The target is a phage tail assembly protein from Falsiroseomonas, or possibly one domain of it.

Target sequence: MTITTLKLSAPITAHGDPMTALNLRHATGRDIRECGLPYRLDSEGGIIIDSRAAHRMIAQLAAVPPSSIDQLSGPDWNNAAQAVLTMVAGQQVAAVEAALAEALGSAAGD

Starting minibinder sequence: SKVKLRVEEEKKNPDTYRFKLSLIKDGKESVYTFYYTKNFVYLIDINGNIYFMSKKSGKKLFKMLLKEAKKQ

Computed backbone of the complex, before any changes:
């Protein structure tokens, strides 16, 4: 299992050192219990970010204080939140993506 | 063909495109809703499982689905 690395558009300070990337370990059930679920779905399937839970989880997975995550630019924070959401909520898309591509690319049934 | 796909564009709004997808493989139907939004490109199945796509792959799929929905 590998770490997800996110390149930052502007450096932040963590543990007294500048950082130009966040290294997010994979999330576990313990992380969800401790931080809260970082999203919910609305009645139409739209994703709504819980920014407080996402903020805590970004810090926990990156092993930096929450105050370091406060320093992220809006776009960098958004990218980090998206990464966290995919770790927690996402299923492997490769098989579904391949099946859809096959159906569309070779679709005799059009 | 082992795989068939029915594509149905749902009413769109300015920030979100949605397609209902019925994927038939080996006589078994899988239903997904595809979402193309400003921040995320993803599918949700009938059980609520979420499948995130990259923006690049998602945009490619979106264009194909838009074309396919107009054919059907």
């Amino acid at each position: 299992m590998t770490i997800t690395t996110l390149k930052l558009s502007a450096p932040i300070t963590a543990h007294g050192d500048p950082m130009t990337a966040l290294n997010l370990r994979h999330a576990t059930g313990r992380d969800i219990r401790e931080c809260g679920l970082p999203y919910r779905l609305d009645s139409e399937g739209g994703i709504i970010i819980d920014s407080r839970a996402a903020h805590r989880m970004i810090a926990q997975l990156a092993a930096v204080p929450p105050s370091s995550i406060d320093q992220l630019s809006g776009p960098d924070w958004n990218n980090a939140a998206q990464a966290v959401l995919t770790m927690v909520a996402g299923q492997q898309v490769a098989a579904v993506e391949a099946a859809l591509a096959e159906a569309l690319g070779s679709a005799a049934g059009d | 063909s082992k795989v068939k796909l029915r594509v149905e564009e749902e009413k769109k709004n300015p920030d979100t495109y949605r397609f209902k997808l019925s994927l038939i493989k080996d006589g078994k139907e899988s239903v997904y809703t595809f979402y193309y939004t400003k921040n995320f490109v993803y599918l949700i199945d009938i059980n609520g499982n979420i499948y995130f796509m990259s923006k690049k792959s998602g945009k490619k799929l979106f264009k194909m689905l838009l074309k396919e929905a107009k054919k059907q």

Every structure described here, and every gain, loss or lack of change in binding, was computed rather than measured.

## Mutant 1: Y51→L/M53→N

On the binder's fifth strand, Y51 packed against target Q91, V93 and V96, and M53 against target E97. The mutant was predicted to bind far worse than the starting design, which remained the incumbent. No reliable pose emerged, so losing the broad aromatic ring was only one possible cause.

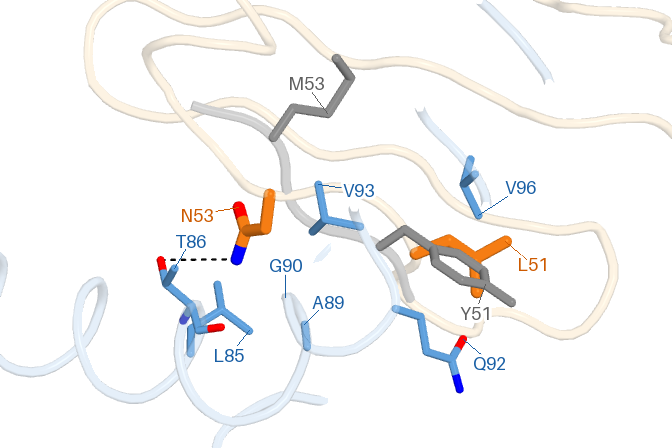
Y51→L/M53→N near target V93 and V96, with old side chains gray, new ones orange and target residues blue. In every panel, a dashed line is a polar contact in that particular model; some don't hold up in repeat predictions, and the text doesn't count them.

## Mutant 2: L5→F/E68→L

First-strand L5 lay against target L100, A103 and L104, and E68, in the binder's helix, also met L104. Predicted binding fell sharply. F5 kept the same partners, but L68 only grazed the target. Either crowding by the ring or loss of the glutamate could have been responsible.

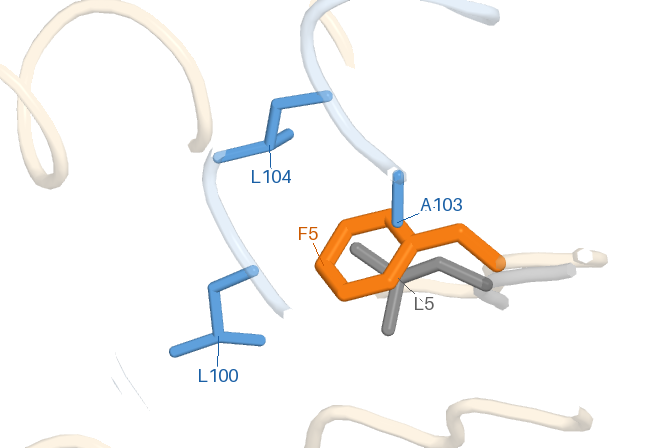
L5→F beside target L100, A103 and L104.

## Mutant 3: L5→G/L21→V

Both leucines, on neighboring binder strands, touched target L100. This mutant was also predicted to bind much worse. V21 still reached L100, but G5 only brushed target L104, and binder R18 lost its salt bridge to target E44. Glycine probably left a hydrophobic gap and loosened the strand.

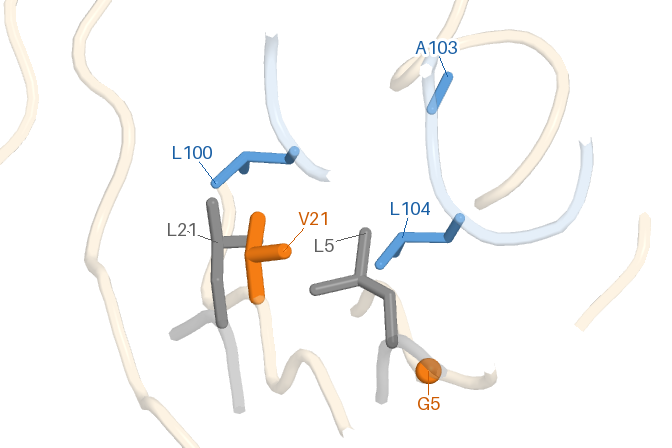
L5→G/L21→V facing target L100, A103 and L104.

## Mutant 4: Y35→H/M64→K

Third-strand Y35 hydrogen-bonded to the backbone of target E44 and rested on target G45, while helical M64 touched target L104. Predicted binding was about the same, and the incumbent stayed. H35 lost the hydrogen bond but still covered G45, and K64 met L104, presumably through its hydrocarbon stem. That hydrogen bond appeared dispensable.

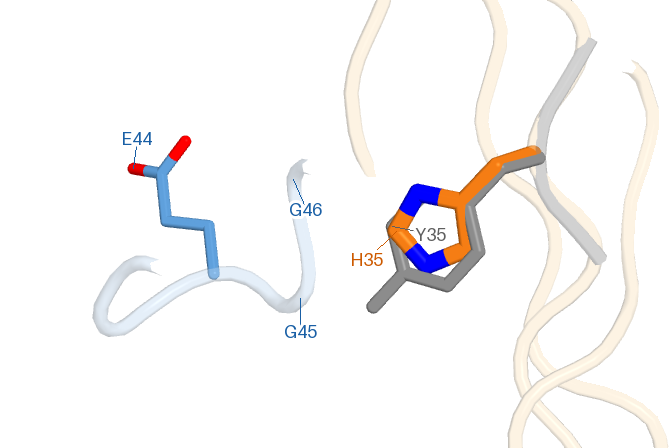
Y35→H beside target E44, G45 and G46.

## Mutant 5: L65→W/E68→H

These residues of the binder's helix both packed on target L104. The mutant was predicted to bind far worse. Neither replacement held a steady contact, and binder L5 and L21 came away from target L100. The bulkier rings may have disturbed how the binder's helix and sheet enclosed the target helix.

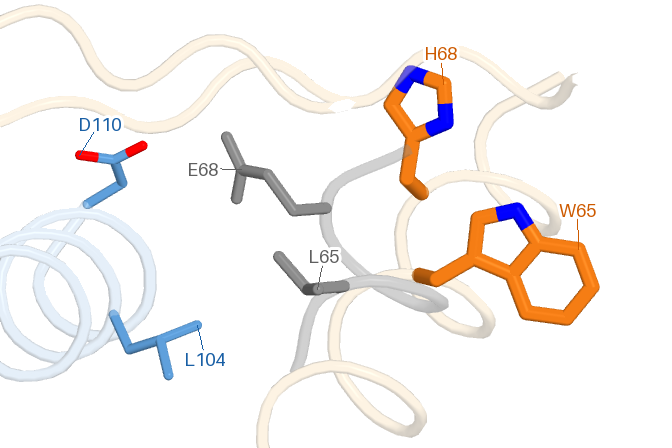
L65→W/E68→H near target L104 and D110.

## Mutant 6: L23→M/I44→F

Second-strand L23 touched target A99, and fourth-strand I44 touched target L41 and G45. A large drop in binding was predicted. Both replacements kept those partners, and M23 added target A103, but binder V3, L5 and I50 each lost packing. The new side chains perhaps fitted at their neighbors' expense.

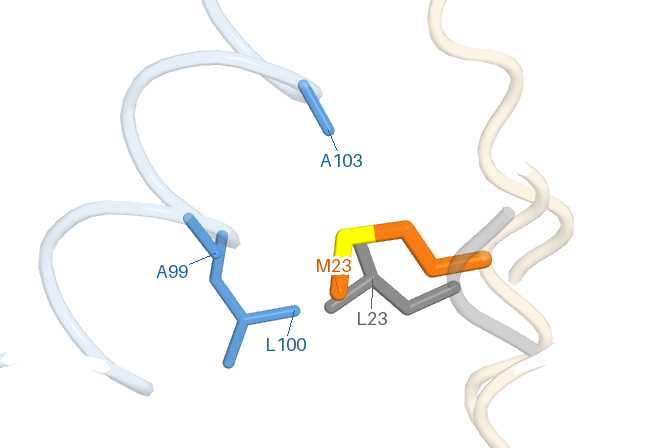
L23→M near target A99, L100 and A103.

## Mutant 7: Y32→H/E68→A

Third-strand Y32 covered target V96, and binder E68 leaned on target L104. The pair was predicted to bind much worse. Without a dependable pose, contacts offered no explanation. Every replacement of E68 had accompanied a large loss, though always alongside another mutation.

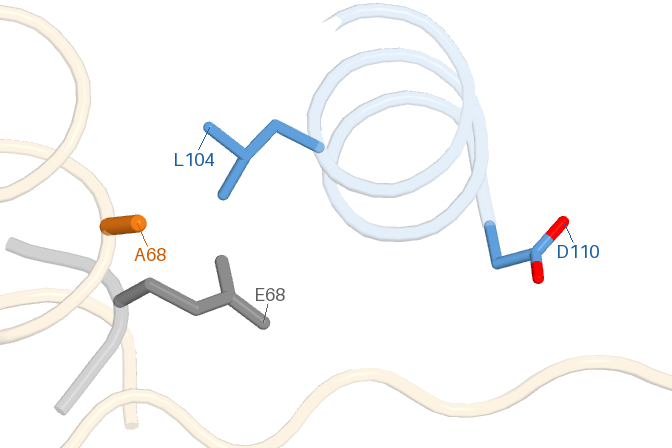
E68→A near target L104 and D110.

## Mutant 8: V3→K/M53→L

First-strand V3 packed against target E102 and A103, and binder M53 against target E97. Predicted binding was essentially unchanged, so neither mutation was kept. K3 made no lasting contact, even with the oppositely charged E102, while L53 touched both E97 and target V93. A gain may have offset a loss.

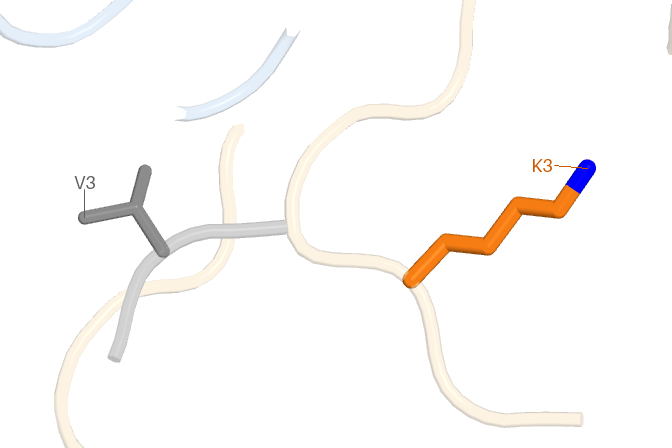
V3→K with the old binder laid onto the new pose and no target residue close enough to draw.

## Mutant 9: L61→Q/L65→Y

In the binder's helix, L61 lightly touched target L100 and L104, and L65 packed on L104. The mutant was predicted to bind worse. Q61 hydrogen-bonded to target E97 and Y65 retained L104, but binder L5 lost L100. An exposed hydrogen bond, competing with water, may not have repaid the disturbed hydrophobic packing.

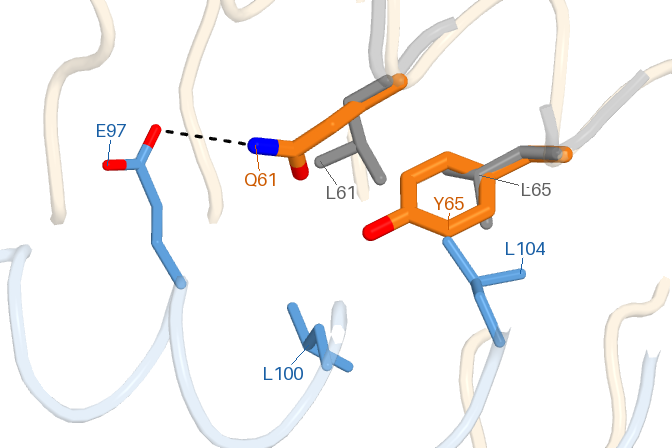
L61→Q/L65→Y beside target E97, L100 and L104.

## Mutant 10: I44→L/M53→F

Binder I44 sat against target L41 and G45, and binder M53 against target E97. This mutant was predicted to bind better and became the incumbent. L44 only skimmed its partners, while F53 spanned target V93 and E97. The ring plausibly covered more of the target helix, although its contribution could not be separated from that of L44.

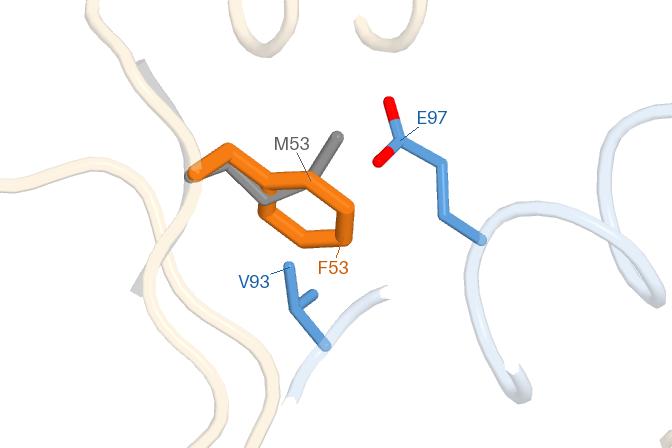
M53→F beside target V93 and E97.

## Mutant 11: K2→R/F52→S

K2, near the binder's N terminus, had no steady partner, whereas fifth-strand F52 nestled among target I47, L85, T86, A89 and G90. Binding was predicted to be far worse than the new incumbent's. R2 likewise stayed free, and S52 barely reached the target. Putting a small polar group in this largely hydrophobic pocket was the likely cause.

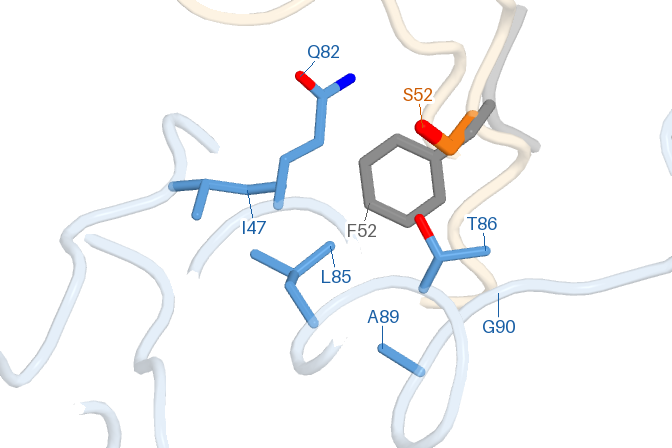
F52→S among target I47, L85, T86, A89 and G90.

## Mutant 12: Y35→E/F40→M

Binder Y35 engaged target E44 and G45, and F40, in a binder loop, packed on target I47, I49, Q82 and L85. Predicted binding dropped steeply. M40 retained only I47, E35 just grazed target G46, and binder R18 and Y42 lost polar contacts. Methionine probably underfilled the site, and the new glutamate may have repelled E44.

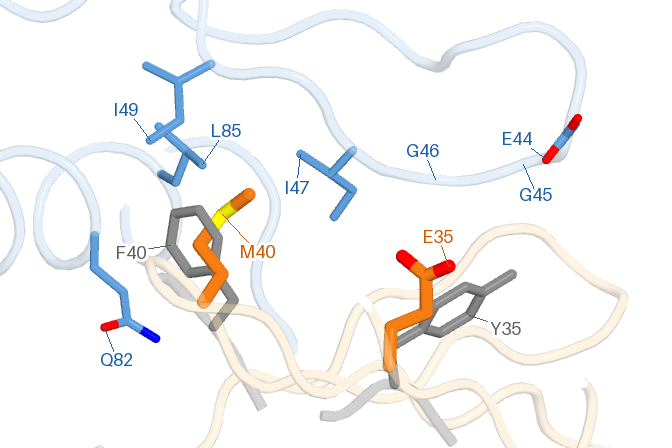
Y35→E/F40→M near target E44, G45, I47, I49, Q82 and L85.

## Mutant 13: Y42→F/S57→H

Fourth-strand Y42 hydrogen-bonded to the backbone of target G45 and I47 and packed on I47, while helical S57 hardly touched target E97. The mutant was predicted to bind far worse. F42 kept the packing but lost the hydrogen bonds, and H57 gained one to E97. The missing hydroxyl probably mattered, since it could leave buried backbone groups unpaired.

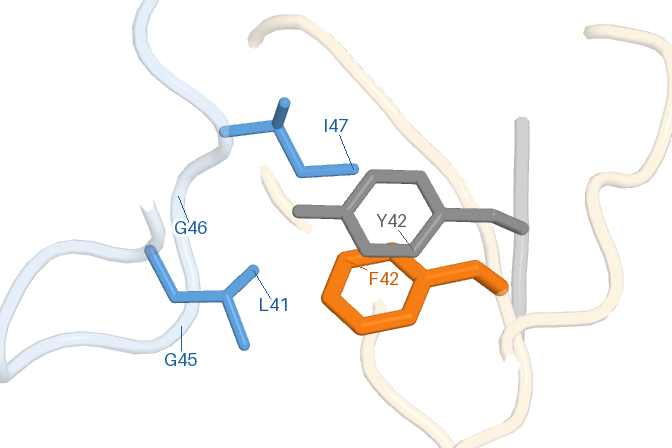
Y42→F beside target L41, G45, G46 and I47.

## Mutant 14: L23→I/Y32→F

In the incumbent, L23 only brushed target A99 and A103, and Y32 packed on target V96. These conservative mutations were predicted to bind worse. F32 kept V96, and I23 reached target L100, but binder L5 and L21 lost it. The isoleucine may have displaced better-placed neighbors.

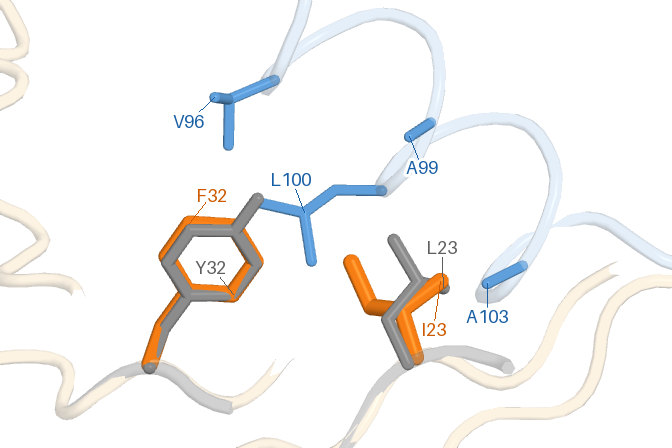
L23→I/Y32→F facing target V96, A99, L100 and A103.

## Mutant 15: F40→L/Y42→H

Binder F40 and Y42 shared target I47, with F40 extending to target I49, Q82 and L85, and Y42 bonding to the target backbone. Worse binding was predicted. L40 lost I49, and H42 kept the hydrogen bond to target G45 but not to I47. Preserving part of each role may explain the milder loss than in mutants 12 and 13.

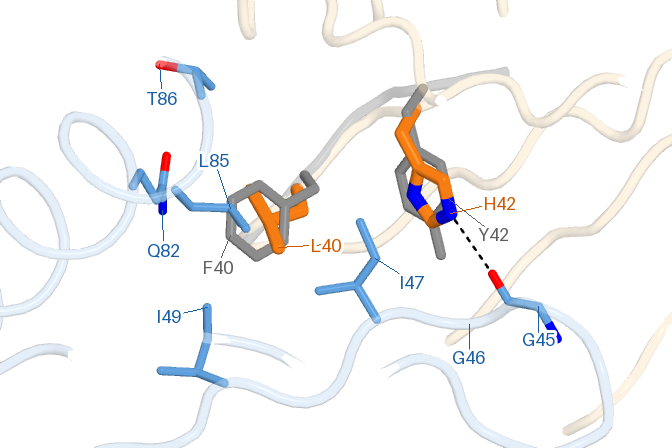
F40→L/Y42→H near target G45, I47, I49, Q82 and L85.

## Mutant 16: V3→S/F53→N

Binder V3 touched target E102 and A103, and binder F53 covered target V93 and E97. Predicted binding stayed about level, leaving the incumbent in place. S3 kept A103, while N53 and binder S57 hydrogen-bonded to E97, perhaps compensating for lost packing. Tolerance of N53 here pointed toward Y51→L as the trouble in mutant 1.

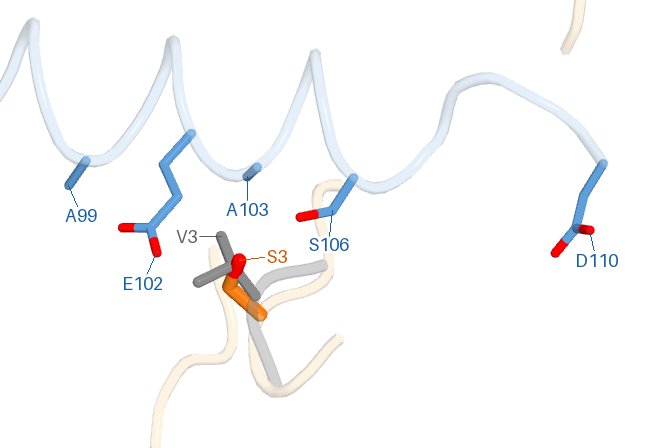
V3→S near target A99, E102 and A103.

## Mutant 17: R18→W/F53→M

Second-strand R18 formed a salt bridge with target E44, and binder F53 lay over target V93 and E97. The mutant was predicted to bind worse. W18 scarcely met E44, and M53 touched only E97. Since position 53 had tolerated varied side chains, losing the arginine seemed the likelier cause.

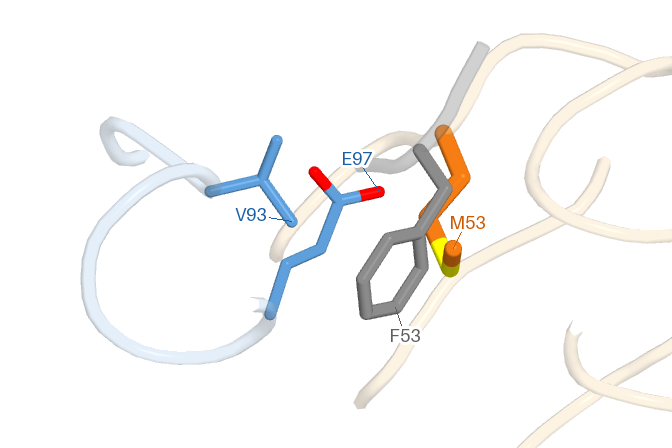
F53→M beside target V93 and E97.

## Mutant 18: V3→I/I50→L

Binder V3 met target E102 and A103. Fifth-strand I50 packed on target Y39 and shared a backbone hydrogen bond with target Q91. The mutant was predicted to bind better and became the incumbent. I3 added target A99, L50 added target L41 and I47 while keeping its earlier contacts, and binder R18 hydrogen-bonded to the backbone of target E44. Either modest change in shape could have improved the fit.

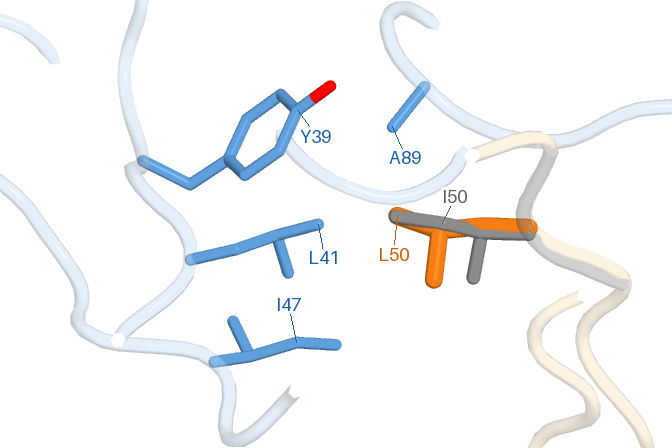
I50→L among target Y39, L41, I47 and A89.

## What the predictions favor

Mutant 18, carrying V3→I/I44→L/I50→L/M53→F, was the best design overall. It had a confidently modelled interface and was predicted to bind better than the start.

Final sequence: SKIKLRVEEEKKNPDTYRFKLSLIKDGKESVYTFYYTKNFVYLLDINGNLYFFSKKSGKKLFKMLLKEAKKQ

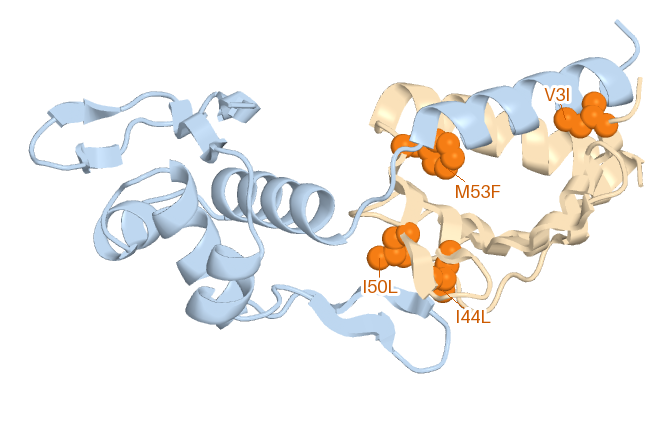
The final complex, with the target pale blue, the binder pale orange and side chains that differ from the start as orange spheres.

The predictions favor aromatic binder residues F40 and F52 against the hydrophobic surface around target I47 and L85, with Y42 supplying hydrogen bonds to the neighboring backbone. They also favor leucine at binder position 50 against target Y39, L41 and I47, and arginine at 18 near target E44.

Along the target helix from V93 to L104, they favor keeping binder tyrosines 32 and 51, leucines 5, 21, 23, 61 and 65, and E68. Binder positions 3, 53 and 64 appear more forgiving, though the best design had isoleucine at 3 and phenylalanine at 53.

Because mutations came in pairs, these preferences are inferences. The predictions argue against shrinking the aromatic anchors, removing the hydroxyl of binder Y42, placing an acid near target E44, or crowding target L100 and L104 with large rings.